An exposed phenylalanine on a helix of bacterial ribosome-binding factor A is the landmark of this site, which continues across a few strands to a leucine- and isoleucine-rich helix near the C-terminus. The design set against it is a three-helix minibinder of 75 residues. All structures and outcomes here are computed predictions, not laboratory measurements.

Target: MATRRAMRLGSQIKEELSLILFQEVRDPRIGLVTVIDVVLTPDLKRSKVYVSITGSPEDRKATLASLERAGKFIRHKLAERLAIRFTPEIVFYLDTSIDYGERIDRLLAEIKSKPESP

Starting binder: MEELRRALEEMARELEEAERRYGSAGNSHEKFKRASRYVLENAERMSEEERRRNFLLLAEARGLIIELLERRAAQ

This is the structural model for those sequences.
Amino acid sequence: MATRRAMRLGSQIKEELSLILFQEVRDPRIGLVTVIDVVLTPDLKRSKVYVSITGSPEDRKATLASLERAGKFIRHKLAERLAIRFTPEIVFYLDTSIDYGERIDRLLAEIKSKPESP
Amino acid sequence: MEELRRALEEMARELEEAERRYGSAGNSHEKFKRASRYVLENAERMSEEERRRNFLLLAEARGLIIELLERRAAQ
């Protein structure tokens, strides 16, 4: 019960954060940030946001620090988009163990597949 | 629709630049181009939610392609 609610909210947060980062974070000093996954804590108070960041280790560290500094702004934008009573806190983590080829193929295949009507 | 076109063009530029810098993404880049073209050509027939979903899928894929290229080039 709580797991299904947490997964639905996590998926929604992933979508909204991806838009916020794409549309509203336009600092040329910051590398490309891709939201890989969002996992809520069971109490729904914290959102663990796993990101992949381009660039050197120094670039990644700088970008992560910038995301953390902008955390209140990002959470505020997320709250506006979700229109829920309590928006979880956001904590960013680097994801370093993704199978890029497989995931790229899966993402692009989803676009070409026809959605089945219920 | 003009916003979607502009955003997809930006992604295309990012991928072209990454290939110039790090080398060809090969099949992954070709798959991205085909998917991006499909979305643009069919955008008017898609719901707003479907356009948003497809845009986000393309955005994620382009970021991963660029990172894959960087990792391959890094030694």

The binder's helix 3 runs along the site. Helix 1 reaches the landmark phenylalanine, target F22, and helix 2 meets the target's C-terminal helix.

The first candidate carries I66L, at a helix 3 position that only grazes target L32 and T54. Taken on its own, the edit appears to disfavor predicted binding. Leucine settles against L32, but contacts elsewhere disappear, including binder E67's hydrogen bond to target S52. Those losses may outweigh the local gain.

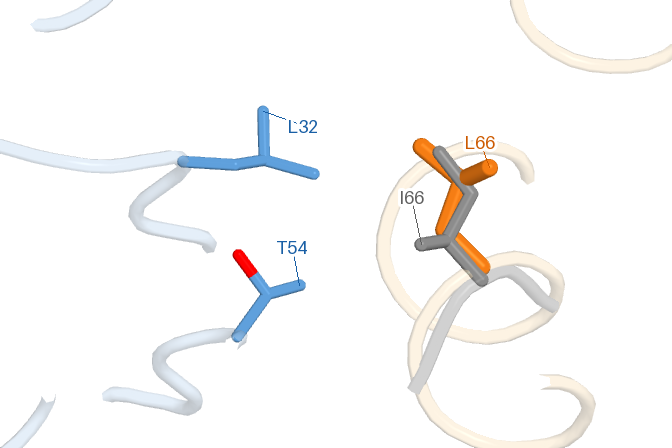
I66L beside target L32 and T54, with the old side chain gray, the new one orange and target residues blue. The close-ups each come from a single predicted structure, whose polar contacts are dashed; a bond that most other predictions lack is treated as absent in the text.

F55Q replaces a helix 3 ring that rests on target L19 and F22. It seems to hurt modelled binding. Glutamine finds no lasting contact and the binder shifts, probably because a polar amide covers this greasy patch poorly.

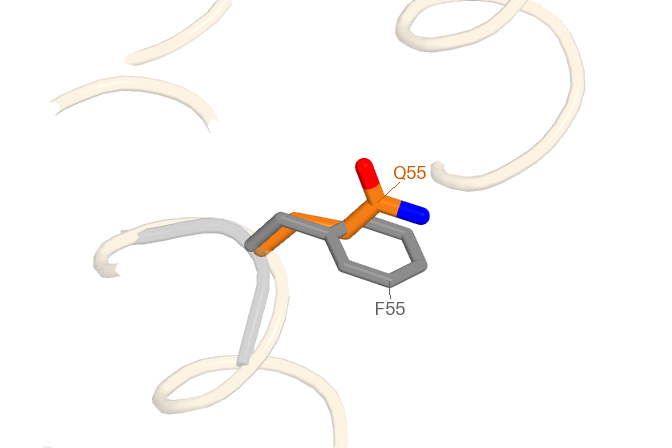
F55Q, with the old binder laid onto the new pose.

R52T and I65E come together on helix 3. The arginine forms salt bridges with target E15 and E16 and touches L19, while the isoleucine lies against target I104. The prediction is unfavorable, and no reliable pose emerges. Lost charge pairing or a carboxylate in a hydrophobic spot could each be responsible.

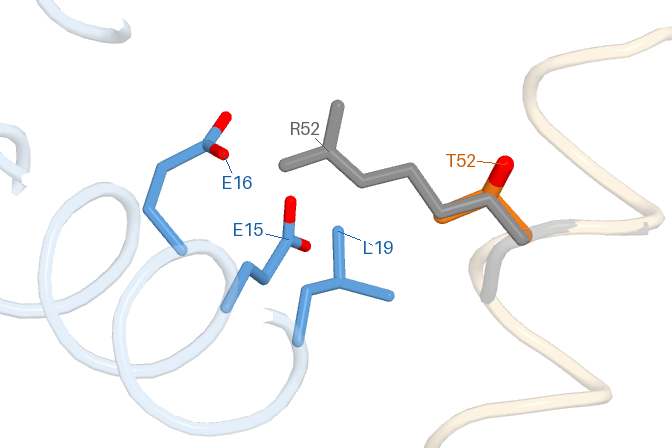
R52T with target E15, E16 and L19.

A61L enlarges a helix 3 alanine nestled against target L107 and L108. This candidate falls far short of the best design so far in predicted binding. It cannot be placed with confidence, which suggests the helices sit too close here to admit leucine.

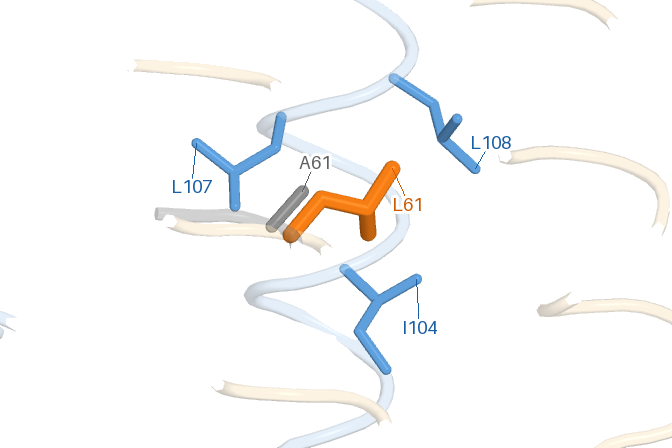
A61L with target I104, L107 and L108.

F55M puts a flexible hydrophobic chain in place of the ring on target L19 and F22. The methionine form is predicted to perform worse than the best design so far, and its pose is uncertain. Since glutamine also loses here, the patch may need the ring's broad, flat shape as well as its hydrophobicity.

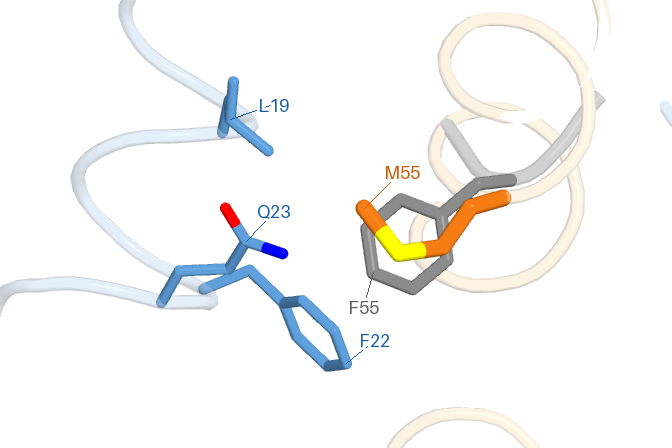
F55M with target L19, F22 and Q23.

E10R reverses the charge of a helix 1 residue that forms a salt bridge with target R26. I'd call it a predicted winner, and it is carried forward. Arginine lies against target F22 and hydrogen-bonds to its backbone, which apparently more than pays for having a like charge near R26.

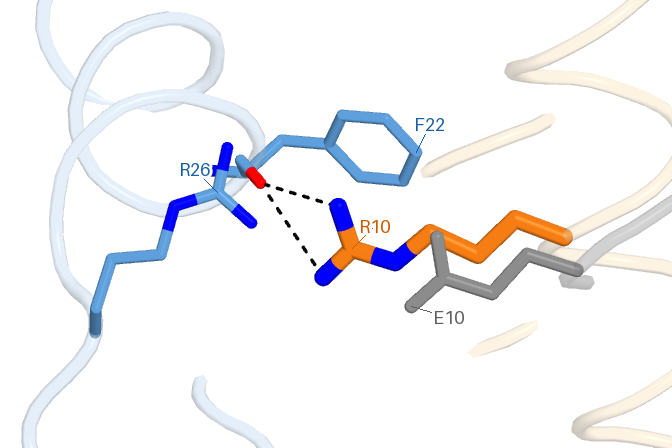
E10R with target F22 and R26.

The next candidate adds A7F in helix 1, where alanine touches target F22, and L57K in helix 3, where leucine touches target L107, E110 and I111. Together they appear to favor computed binding, and both are kept. The new ring meets F22, while lysine preserves leucine's contacts and adds a salt bridge to E110, which binder R53 gives up. Aromatic packing and charge pairing are both plausible gains, but neither edit is tested alone.

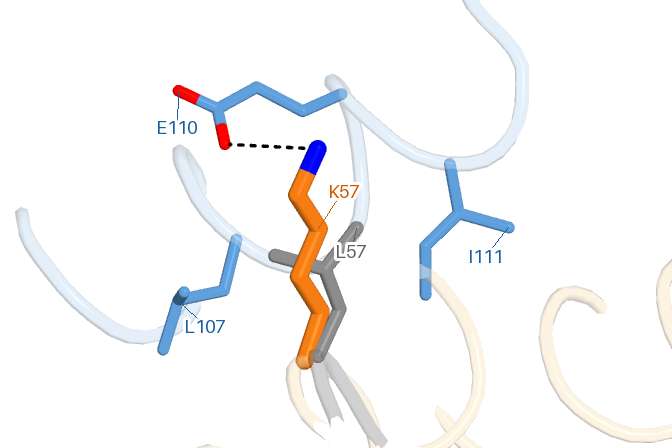
L57K with target L107, E110 and I111.

G63Q and I66L change helix 3 positions that lightly brush the target, the glycine at L32 and T34 and the isoleucine at L32 and T54. The pair seems to hurt predicted binding badly. With no dependable pose, I can only suspect crowding against the target's strands.

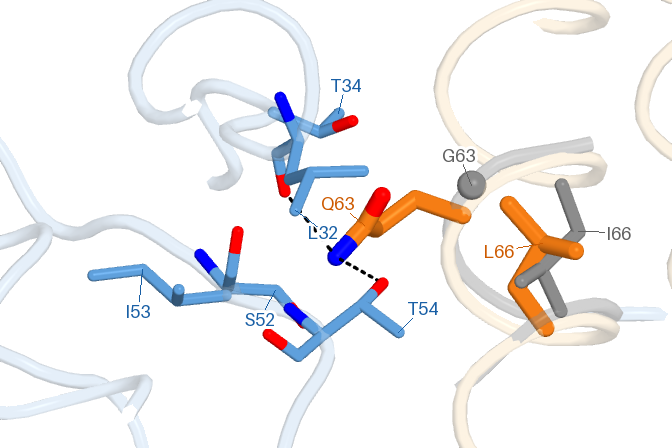
G63Q and I66L with target L32, T34, S52, I53 and T54.

G63Q alone replaces that same glycine near target L32 and T34. The prediction is strongly unfavorable, so this edit does not need I66L to do harm. Glutamine contacts T34, but binder R62 comes off target L32. The absence of a side chain probably lets helix 3 lie close to the surface.

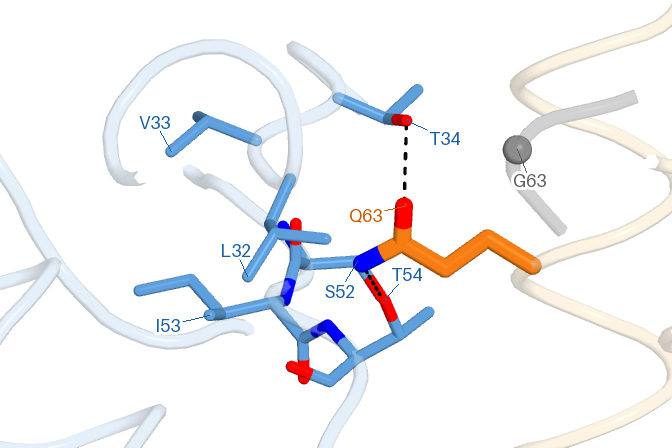
G63Q with target L32, V33, T34, S52, I53 and T54.

A35M changes a helix 2 alanine on target I111, and L56H changes a helix 3 leucine on target E15, S18 and L19. Carrying both, the binder greatly underperforms the best design so far in modelled binding. Methionine additionally reaches target L108, while histidine gains target K14 and a hydrogen bond to S18 but leaves L19. Losing that hydrophobic contact may matter, though the edits cannot be separated.

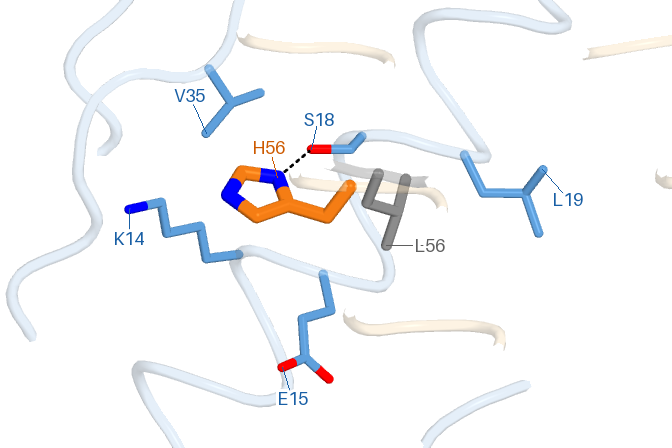
L56H with target K14, E15, S18, L19 and V35.

R52V removes the arginine that pairs with target E15 and E16 and leans on L19. The valine form is predicted to perform far worse than the best design so far. The binder adopts a different pose, with valine against target L107, so the salt bridges likely help set its orientation.

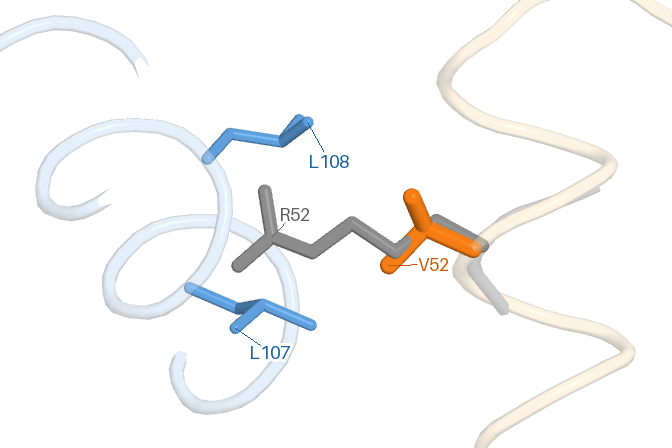
R52V with target L107 and L108, the old binder laid onto the new pose.

A59Y puts a large ring at a helix 3 position with no persistent target contact. I'd call it a heavy loser in predicted binding. Tyrosine reaches target S18, F22 and T34 and hydrogen-bonds to the V33 backbone, while binder L56 loses S18. These mostly added contacts don't explain the drop, though the ring may be wedged into too little space.

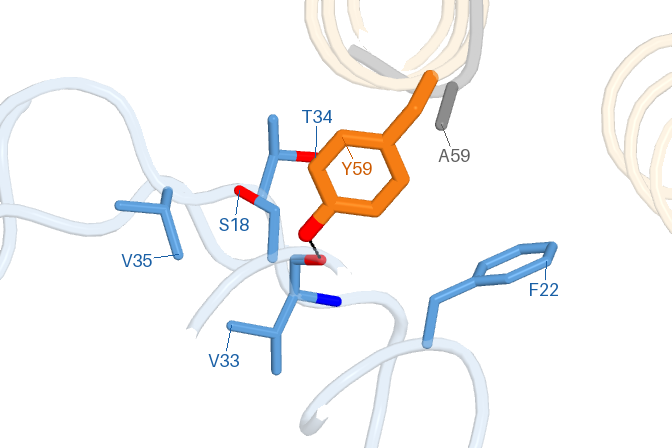
A59Y with target S18, F22, V33, T34 and V35.

I65P replaces the isoleucine lying against target I104. By itself, it appears to disfavor computed binding severely, and no trustworthy pose results. Proline lacks the backbone NH that a helix uses for hydrogen bonding, so it probably distorts helix 3 besides giving up isoleucine's packing.

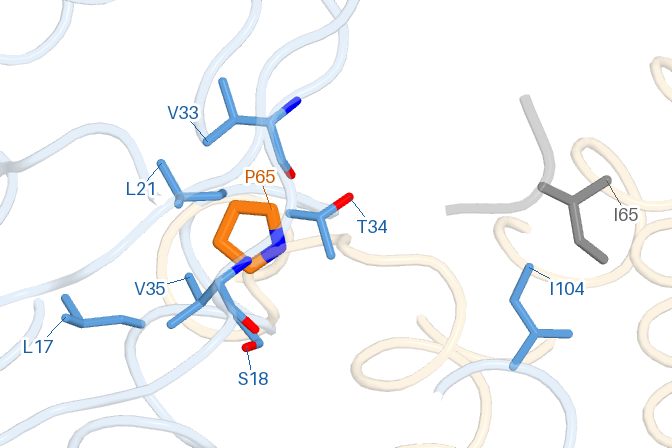
I65P laid onto the earlier design's pose, with target L17, S18, L21, V33, T34, V35 and I104.

E70Q neutralizes a glutamate late in helix 3 that touches target T54 and hydrogen-bonds to the G55 backbone. It seems to hurt predicted binding. Glutamine keeps both interactions, so the local contacts offer no explanation, although the charge itself may be useful near target R60.

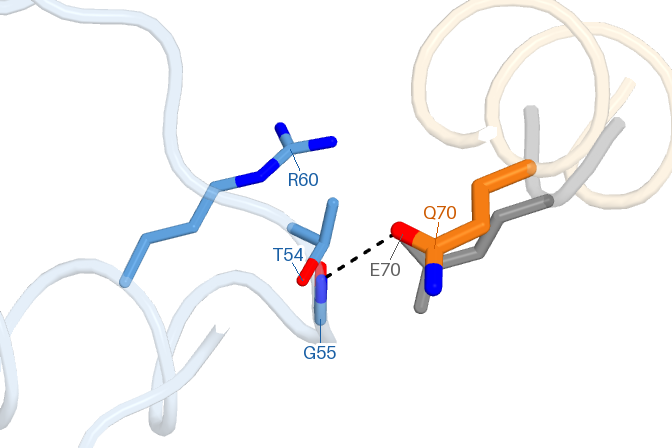
E70Q with target T54, G55 and R60.

L58V and E60Q both fall in helix 3. The leucine touches target I111, and the glutamate forms salt bridges with target K14 and R103 while resting on T34 and L107. The computed result is very unfavorable, with no credible pose. I suspect the lost salt bridges, but valine's shorter reach and lower helix propensity could contribute.

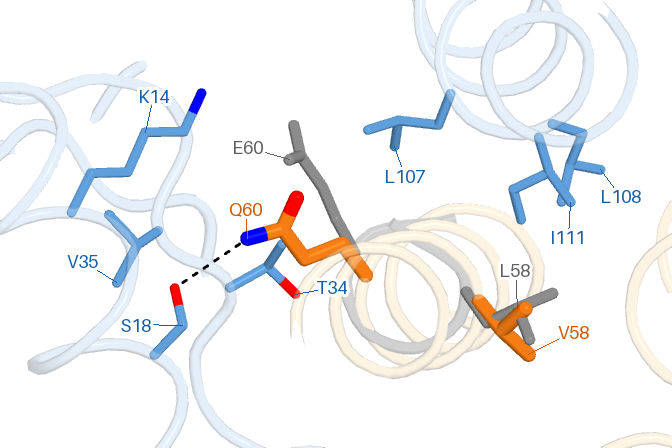
E60Q and L58V with target K14, S18, T34, V35, L107, L108 and I111.

E3R alters a helix 1 residue that just skims target Q23, and L56F alters the leucine on target E15, S18 and L19. This candidate trails the best design so far by a wide margin in predicted binding. Arginine finds no stable partner, phenylalanine keeps leucine's neighbors, and binder R62 loses target L32. The ring might prop the helix away, but E3R could share the blame.

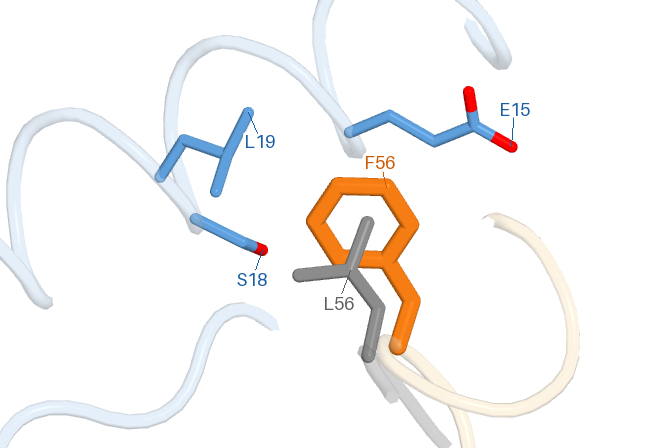
L56F with target E15, S18 and L19.

S28A changes a helix 2 serine at the fringe of target I104 and L108, while E70I changes the glutamate on target T54 and G55. This form is expected to bind far worse than the best design so far. Alanine only brushes L108, and isoleucine keeps T54 but cannot hydrogen-bond to G55. That loss and the missing charge are possible causes, with S28A's share unknown.

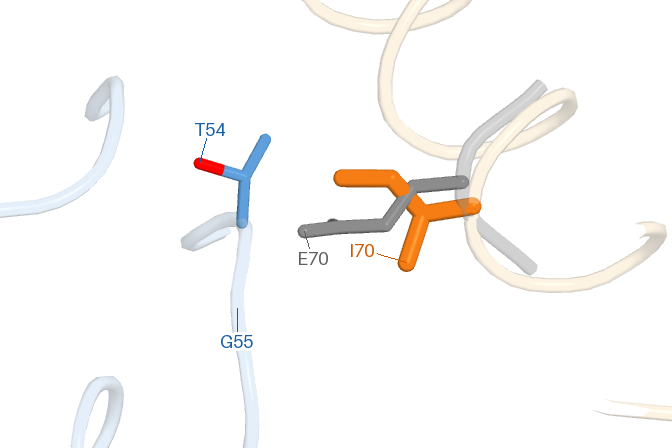
E70I with target T54 and G55.

R62Y replaces a helix 3 arginine lying across target F22 and L32. I'd call it a major loser for modelled binding. Its placement is unresolved, perhaps because a rigid ring cannot follow the path of the flexible arginine.

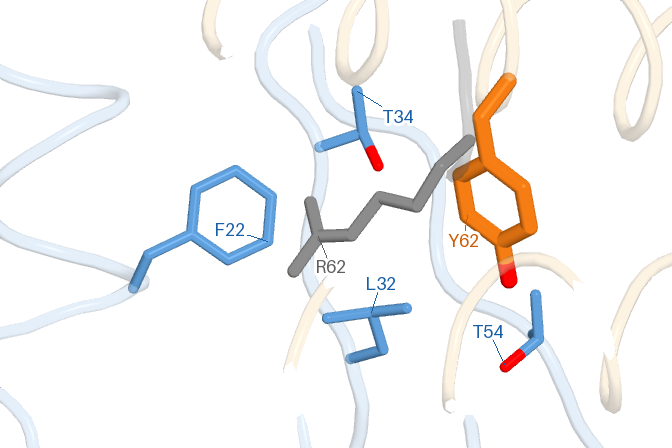
R62Y with target F22, L32, T34 and T54.

L69M changes a helix 3 leucine that makes no sustained contact with the target. The edit appears to favor predicted binding and is kept. Methionine has no steady partner either, but binder I66 now rests on target T54, and binder E67 on target S52. The benefit may be indirect, through how this end of the helix seats.

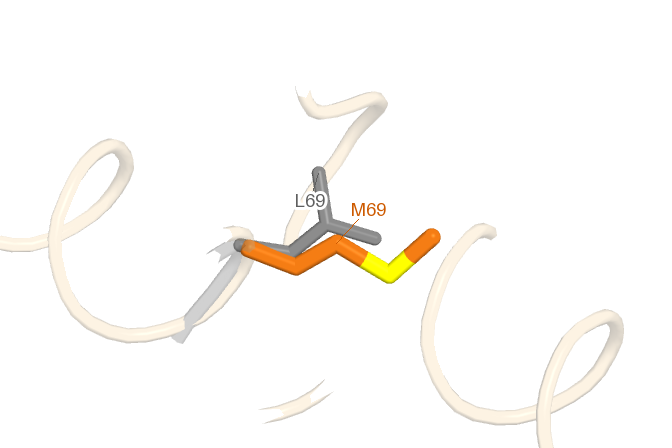
L69M on the binder's helix 3.

The best design overall carries A7F, E10R, L57K and L69M. It has a confidently modelled interface and is predicted to bind far better than the start.

Final binder: MEELRRFLERMARELEEAERRYGSAGNSHEKFKRASRYVLENAERMSEEERRRNFLKLAEARGLIIELMERRAAQ

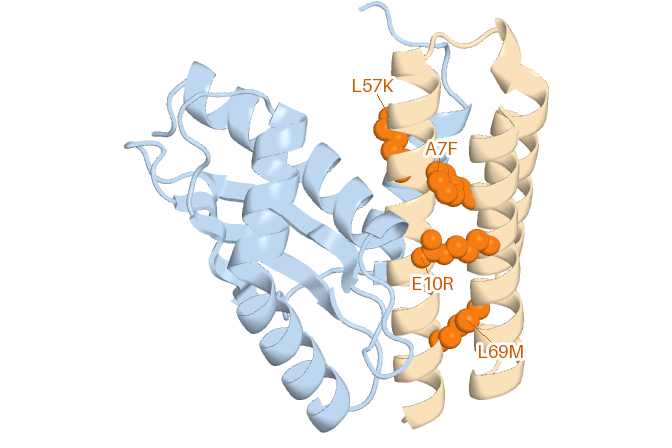
The final complex, with the target pale blue, the binder pale orange and the side chains that differ from the start as orange spheres.

For this target, the predictions favor a closely seated helix 3 with hydrophobic contacts flanked by matched charges. Around target L19 and F22, they favor an aromatic ring at binder position 55 and arginines at 10 and 62, with leucine at 56 and phenylalanine at 7 supported only by paired edits. Along the target's C-terminal helix, the best design uses nonpolar L58, A61, L64 and I65, plus K57, which combines packing with a salt bridge to target E110. It also keeps binder R52 opposite target E15 and E16, binder E60 between target K14 and R103, and binder E70 at the target's G55 backbone, with methionine preferred just off the interface at 69.

The predictions argue against bulk at binder positions 59, 61 and 63, proline within helix 3, and removing the charge at 52, 70 or probably 60. Where the helix already lies close to the target, they favor keeping side chains small, even when a larger one would touch more of it.